# A nanobody against a peptidase C39-like domain

The surface this nanobody covers is largely helical, with exposed hydrophobic side chains bordered by charged residues and loops. It belongs to a peptidase C39-like domain-containing protein from the DPANN group.

Target: MLQLNEIKKIAYSARKKFETDKIPINKLKKLYLAYNKMPNIKKFLLQAKKLFPKLNCGLATVYLKYMLGSGKIVNGKYKNNNHTFLLLANKQNKLIIDITADQYEGPKVYVGRIKKPWSLL

Starting nanobody: QVQLQESGGGLEQPGGSLRLSCATSGVNLVVRAMGWYRQAPGKQRELVATFDNVGGIKYADFVEGRFTISRDNAKNTVYLQMNGLRPEDTAVYYCHANVLDLETSEPYDYWGQGTQVTVSS

Predicted complex (target, then binder):
Amino acid sequence: MLQLNEIKKIAYSARKKFETDKIPINKLKKLYLAYNKMPNIKKFLLQAKKLFPKLNCGLATVYLKYMLGSGKIVNGKYKNNNHTFLLLANKQNKLIIDITADQYEGPKVYVGRIKKPWSLL
Amino acid sequence: QVQLQESGGGLEQPGGSLRLSCATSGVNLVVRAMGWYRQAPGKQRELVATFDNVGGIKYADFVEGRFTISRDNAKNTVYLQMNGLRPEDTAVYYCHANVLDLETSEPYDYWGQGTQVTVSS
Repeated sequence: MLQLNEIKKIAYSARKKFETDKIPINKLKKLYLAYNKMPNIKKFLLQAKKLFPKLNCGLATVYLKYMLGSGKIVNGKYKNNNHTFLLLANKQNKLIIDITADQYEGPKVYVGRIKKPWSLL
Repeated sequence: QVQLQESGGGLEQPGGSLRLSCATSGVNLVVRAMGWYRQAPGKQRELVATFDNVGGIKYADFVEGRFTISRDNAKNTVYLQMNGLRPEDTAVYYCHANVLDLETSEPYDYWGQGTQVTVSS
């Protein structure tokens, strides 16, 4: 497993790229369609860009998985809201990575153990 | 610019030991996986041992417990302790790293120049 500080570097880098609109739209399209088939991807991506961090939890999580090269996409919860984030686990450790919880007044970047208000369901 | 610096090869007797080392250097990067491959004359390059990006260690079957991979995270250095050397271990040993470039968010594979390990028959 990557060390915690390395995972944090990746998470902060990904968050900054979403905040500054520096991810090529075709890369986001390719990554997201592999995760979730969507008939009007261009309209979705334009809305997500305008509303960041809202509408972006799935996009951000597929991008994090791409950068890390591993992890499980979790369709879980944050403060009783449906919310997508990344689970990075081995036999001994479980970490979640979330760069869009601030849409629900959470942190902009979280890398750490699973704890409330996150839930895996 | 990623640089891999290998050392530790040489000539050994059957049953002997060698320790290979490989360090990565560079800025704005994260090493996702790192390890060792080998190539004997006329054969394809094959995995020996690697740290993967989910925190696992993977050994080829031919290692049979004789080699141990370890990591010094402070130095971004990976070691291969080779014990119980056999003539069939004779090969060029290559350091491999899969490195995420945080500027481009793209992973790349890098290879060392190789270090010769020769086990006398």

Numbering is sequential along each chain and follows no antibody scheme. Every structure and outcome here comes from computer prediction rather than an assay.

At the start, the binder's CDR1 lies against target Glu6, Ile10 and the Tyr66 to Leu68 stretch, while CDR2 meets the loop just beyond. CDR3 spans target Ile10, Lys17, Lys27, Tyr63, Tyr66 and Met67. Each step modifies the current lead, the best design so far, and is compared with it.

## Step 1: R32T, L100I, E106S

This combination is predicted to be strongly deleterious. In the lead, binder Arg32 (CDR1) hydrogen-bonds to the backbone of target Tyr66 and Met67. In CDR3, Leu100 rests on target Ile10 and Met67, and Glu106 forms a salt bridge with target Lys27. The variant cannot be placed reliably, and no single replacement can be blamed.

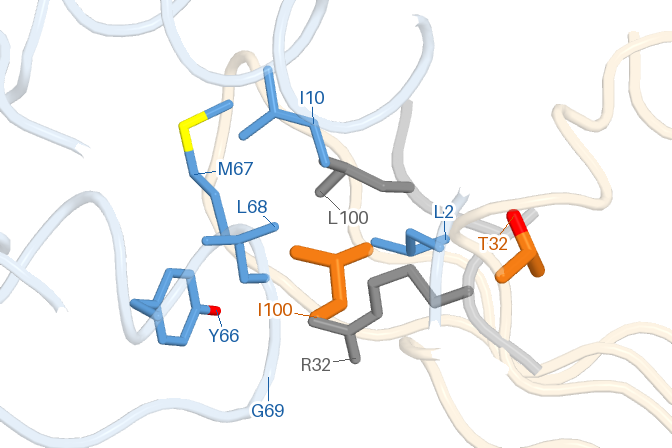
R32T and L100I laid onto the earlier pose near target Ile10, Tyr66 and Met67, with old side chains gray, new ones orange and target residues blue. Only one of the repeated predictions is pictured each time, with dashes for its possible hydrogen bonds; the description keeps to bonds found in a majority of the models.

## Step 2: G55V, G56I, E103A

The modelled interaction gets weaker. In CDR2, Val55 only grazes the target and Ile56 finds no steady partner. In CDR3, Ala103 keeps the backbone hydrogen bond to target Lys17. Binder Leu102 loses its own bond to that lysine, and binder Asn53 its bond to target Gly69, suggesting that both loops shift.

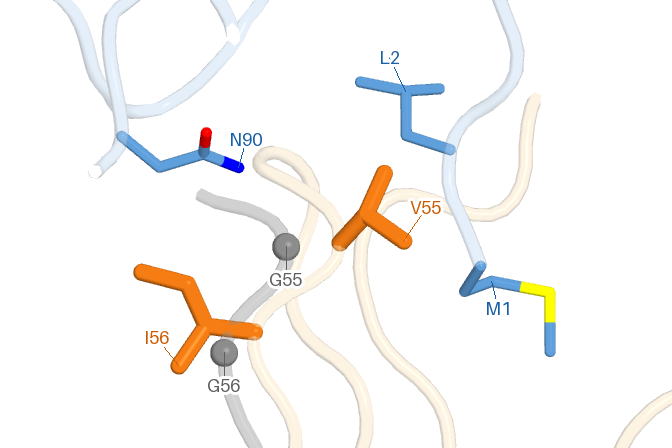
G55V and G56I with target Met1, Leu2 and Asn90.

## Step 3: L100Y

The variant badly underperforms in silico. Binder Leu100 fits against target Ile10 and Met67, whereas tyrosine leaves no dependable pose. Its long, hydroxyl-tipped ring may be too bulky for this hydrophobic spot.

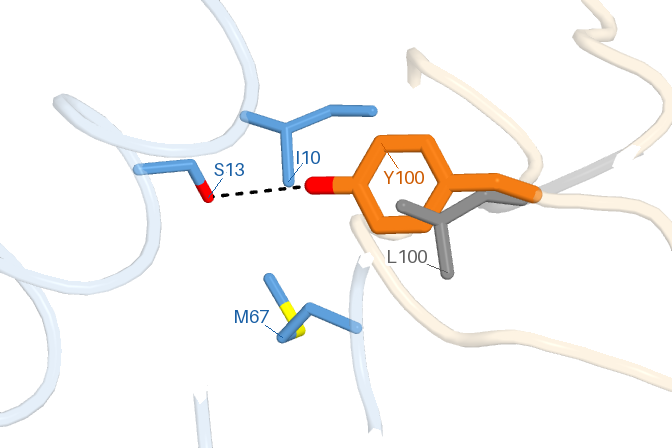
L100Y with target Ile10, Ser13 and Met67.

## Step 4: V31Y

This design is predicted to bind much more weakly. Val31 in CDR1 only brushes target Leu2, so lost contacts do not explain why the complex becomes uncertain. The large ring might disturb the loop that carries binder Arg32.

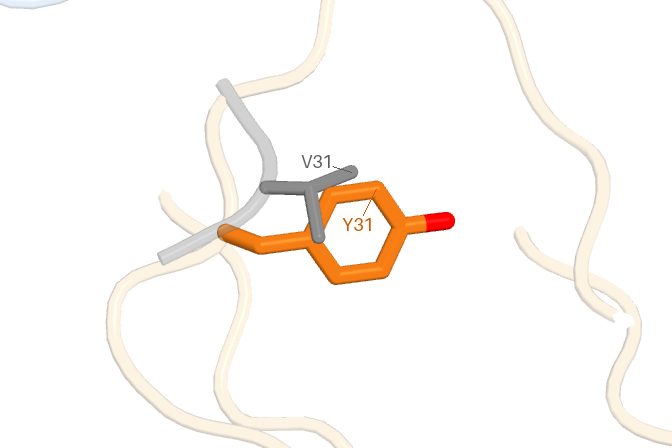
V31Y, with no target residue close enough to be drawn.

## Step 5: R32V

The modelled interaction gets far weaker, and no convincing pose remains. Binder Arg32 packs against target Leu68 and hydrogen-bonds to the backbone of Tyr66 and Met67. Backbone carbonyls near a helix end make good partners for arginine, and valine has neither the reach nor the donor groups to engage them.

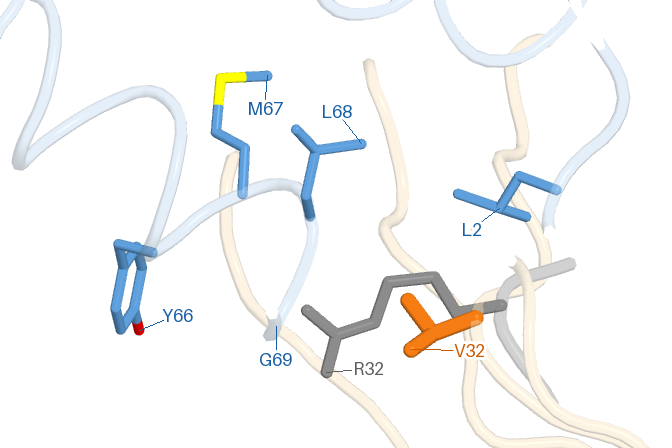
R32V laid onto the earlier pose beside target Tyr66, Met67 and Leu68.

## Step 6: S105G

This replacement is predicted to be beneficial and gives a new lead. Ser105 in CDR3 hydrogen-bonded to target Lys17 and Tyr63 and leaned on Met67, all of which glycine merely skims. Elsewhere, binder Asn53 trades its bond to target Gly69 for a backbone pairing with Leu2, and framework Arg71 loses its salt bridge to target Glu6. The contacts do not readily explain the gain, though glycine may let the loop settle more comfortably.

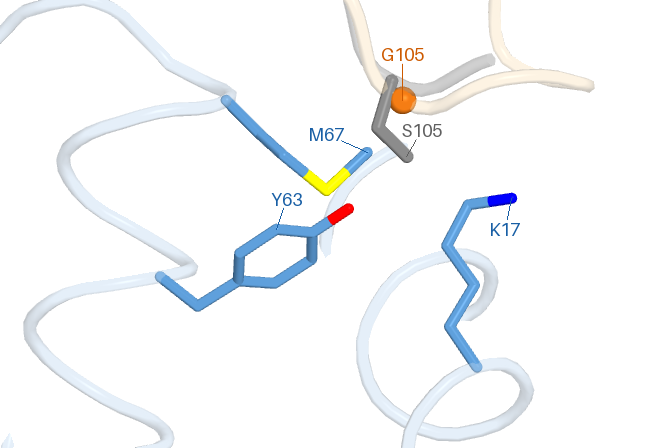
S105G with target Lys17, Tyr63 and Met67.

## Step 7: E106L

The predicted effect is strongly deleterious. Binder Glu106 pairs with target Lys27 and both hydrogen-bonds to and packs against Tyr66. Leucine offers no charge or hydrogen-bond acceptor and hardly meets either residue. New packing of binder Leu102 on target Lys9 does not compensate.

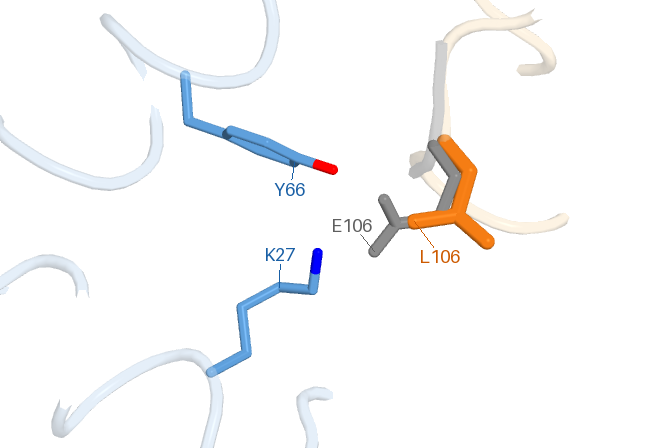
E106L with target Lys27 and Tyr66.

## Step 8: N53L

The variant outperforms in silico and becomes the current lead. Asn53 in CDR2 engaged target Leu2, Ser70 and the Leu68 backbone. Leucine instead lies against target Gln3 and pairs with it backbone to backbone. Binder Val30 gains packing on target Lys9, and binder Val54 a backbone hydrogen bond to target Asn93. A nonpolar side chain seems to seat CDR2 better here.

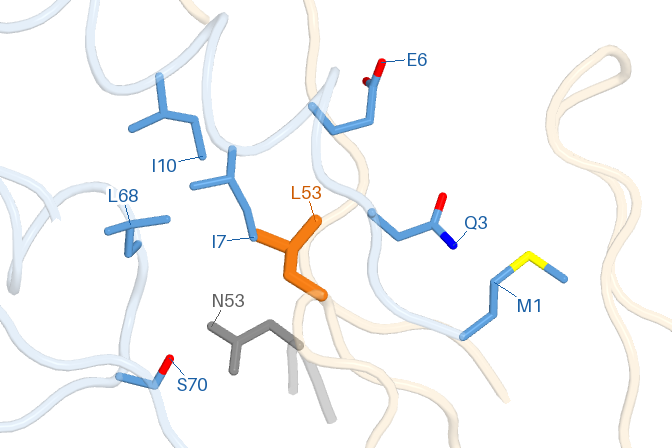
N53L with target Gln3, Ile7, Leu68 and Ser70.

## Step 9: G56S

This replacement is predicted to be neutral and is not kept. Like glycine, serine at this CDR2 position sits at the fringe of target Asn90, and its hydroxyl gains no partner on the target.

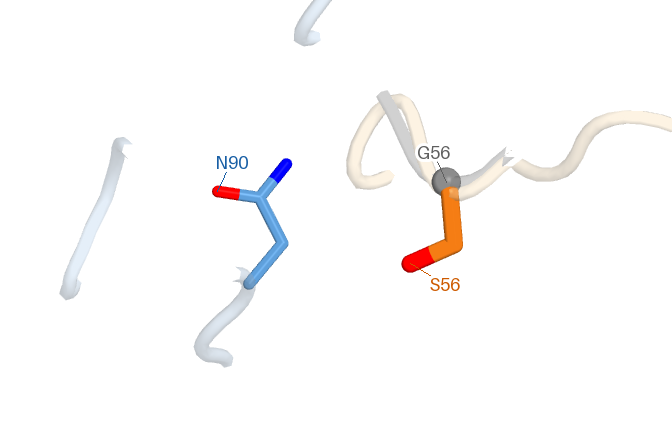
G56S beside target Asn90.

## Step 10: L29P, G56L, L102E

Together these are predicted to weaken binding greatly. Pro29 (CDR1) and Leu56 (CDR2) lose faint contacts with target Glu6 and Asn90, respectively, and binder Val54 loses its bond to target Asn93. In CDR3, Glu102 keeps the backbone hydrogen bonds to target Ser13 and Lys17 but not leucine's packing on Lys9 and Ile10. A charge beside that hydrophobic surface could be costly, although proline could also distort CDR1.

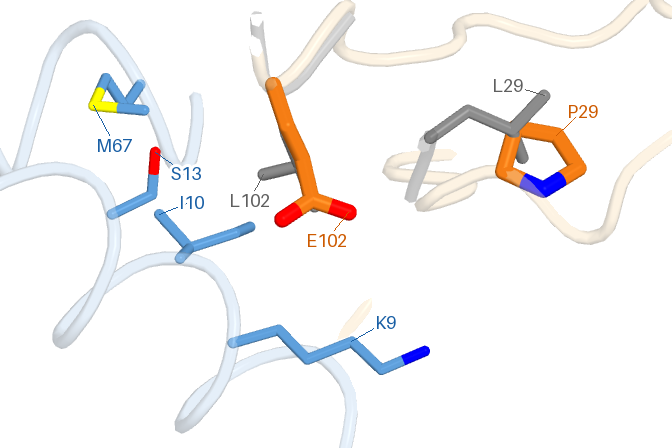
L102E and L29P with target Lys9, Ile10, Ser13 and Met67.

## Step 11: L53N, G55P, E103D

The variant underperforms in silico by a wide margin. Binder Asp103 preserves the backbone bond to target Lys17, but CDR2 rearranges. Asn53 moves from target Gln3 to Leu2, Pro55 has no steady contact, and binder Val54 lets go of target Leu88, Asn90 and Asn93. Undoing step 8 probably contributes, as may proline's rigid backbone.

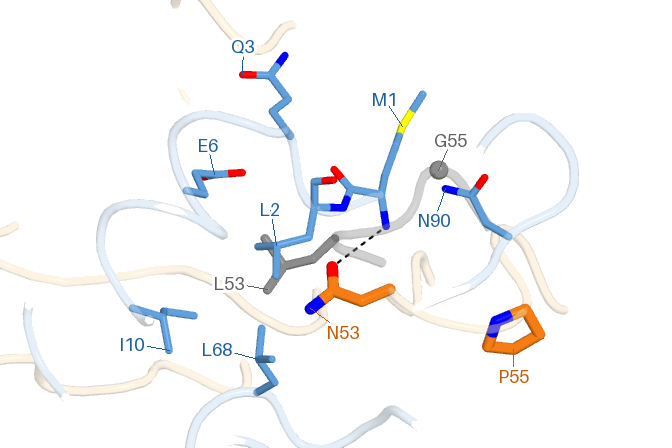
L53N and G55P with target Met1, Leu2, Gln3 and Asn90.

## Step 12: G55I

The modelled interaction is essentially unchanged, so the lead stays. Binder Ile55, like glycine, only skirts target Met1 and Asn90. Binder Leu53 gains packing on target Glu6 while Val54 loses its bond to target Asn93, changes that may offset each other.

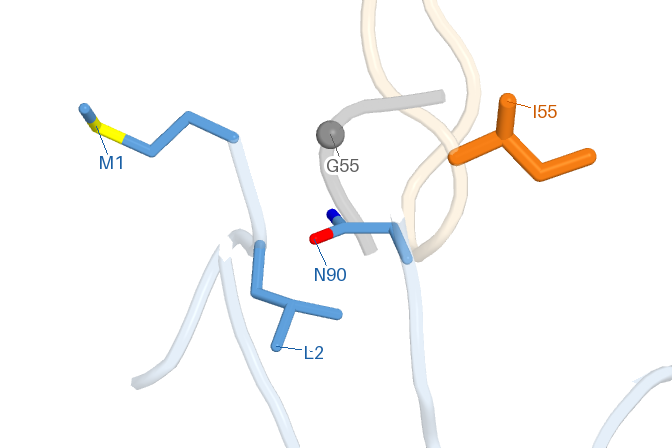
G55I with target Met1, Leu2 and Asn90.

## Step 13: F51L

Predicted binding stays about level, and the replacement is dropped. Phe51 in CDR2 has no steady target contact and leucine only brushes target Met1, so little changes at the interface.

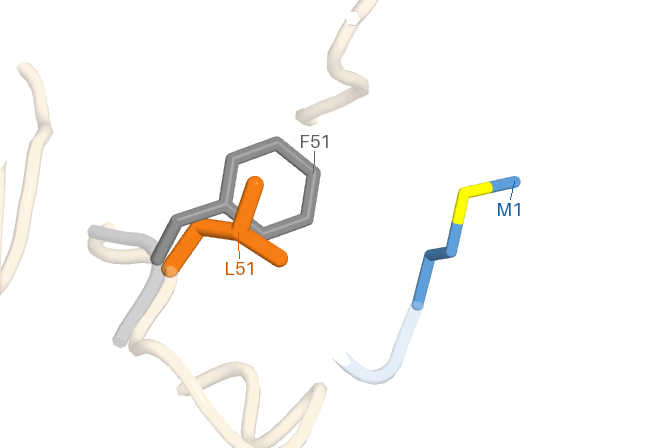
F51L beside target Met1.

## Step 14: L29T, V54L, D109N

This design is predicted to bind more tightly, and all three replacements enter the lead. Binder Val54 packed against target Leu2 and Leu88. The longer leucine covers target Leu88, Ala89 and Asn90 while keeping the backbone bonds to Asn90 and Asn93. Binder Thr29 still just grazes target Glu6, and position 109 in CDR3 has no steady contact before or after. The clearest change is at position 54, but its contribution is not isolated.

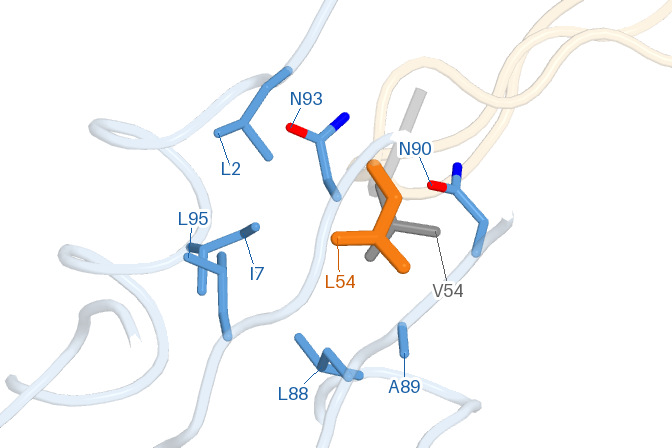
V54L with target Leu2, Leu88, Ala89, Asn90 and Asn93.

## Step 15: R32F

The replacement is predicted to be severely deleterious, leaving no reliable pose. Phenylalanine is large but cannot reproduce binder Arg32's hydrogen bonds to the target Tyr66 and Met67 backbone. Taken with the valine result, this suggests that the site needs long-reaching polar groups rather than bulk alone.

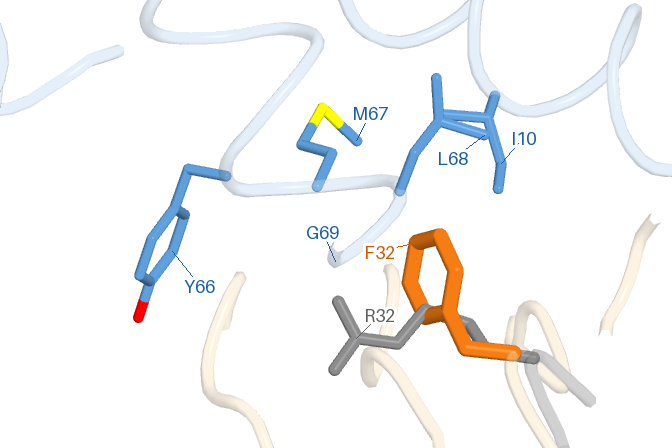
R32F laid onto the earlier pose near target Tyr66, Met67 and Leu68.

## Step 16: L100I

On its own, this replacement is predicted to be neutral and is not carried forward. Binder Ile100 rests on target Ile10 and Met67 just as leucine does. The loss in step 1 therefore more likely came from positions 32 and 106, although the lead has since changed.

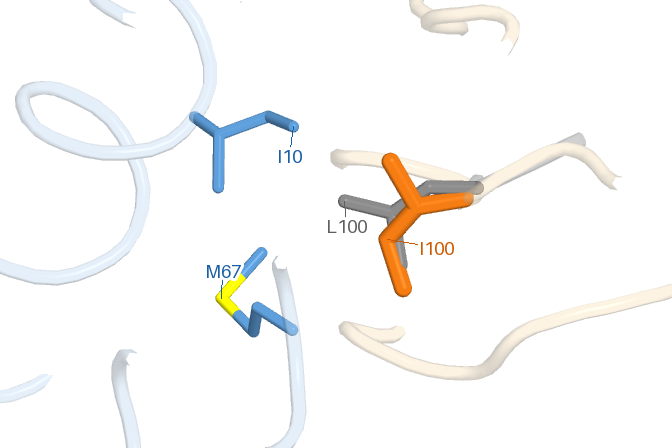
L100I with target Ile10 and Met67.

## Step 17: G105F

The modelled interaction weakens, and glycine stays. The binder's new ring packs widely, against target Ser13, Ala14, Lys17, Ile23, Tyr63 and Met67, but binder Leu102 loses its backbone bond to target Lys17. As with serine, extra contact here brings no benefit, perhaps because a side chain displaces the loop.

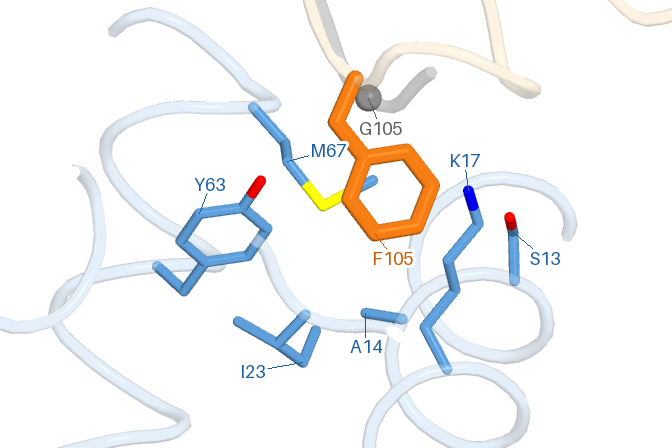
G105F with target Ser13, Ala14, Lys17, Ile23, Tyr63 and Met67.

## The final design

The best design is the lead from step 14, carrying L29T, N53L, V54L, S105G and D109N. It far outperforms the start in silico, and its interface is modelled with confidence.

Final sequence: QVQLQESGGGLEQPGGSLRLSCATSGVNTVVRAMGWYRQAPGKQRELVATFDLLGGIKYADFVEGRFTISRDNAKNTVYLQMNGLRPEDTAVYYCHANVLDLETGEPYNYWGQGTQVTVSS

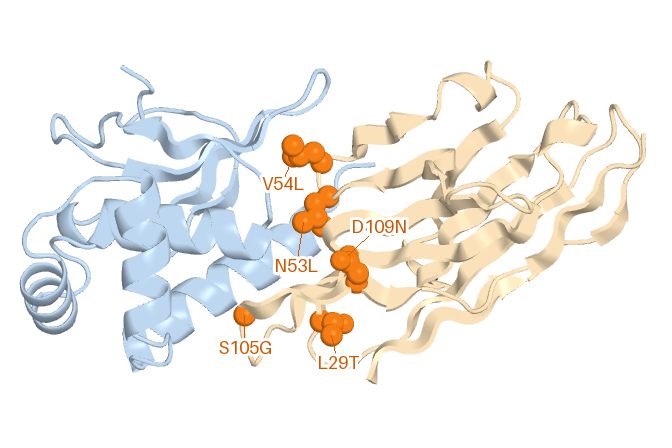
The final complex, with the target pale blue, the binder pale orange and side chains that differ from the start as orange spheres.

## What this target wants

The predictions favor keeping two polar anchors on the binder: Arg32, reaching the backbone of target Tyr66 and Met67, and Glu106, meeting target Lys27 and Tyr66. Every hydrophobic replacement tried at either is predicted to be very costly.

Around target Ile10, the models favor aliphatic packing from binder Val30, Leu100 and Leu102, with isoleucine tolerated at 100. In CDR2 they favor Leu53 against target Gln3 and Ile7 and, less certainly, Leu54 against target Leu88 and Ala89. Glycine is the preferred residue at binder position 105, where it may help the backbone of residues 102 and 103 hold target Lys17.

The single replacements tried at binder positions 51, 55 and 56 make little predicted difference. The predictions argue against large aromatic rings at 31, 100 and 105. Prolines at 29 or 55 and a charge at 102 are also suspect, though these appear only in combinations.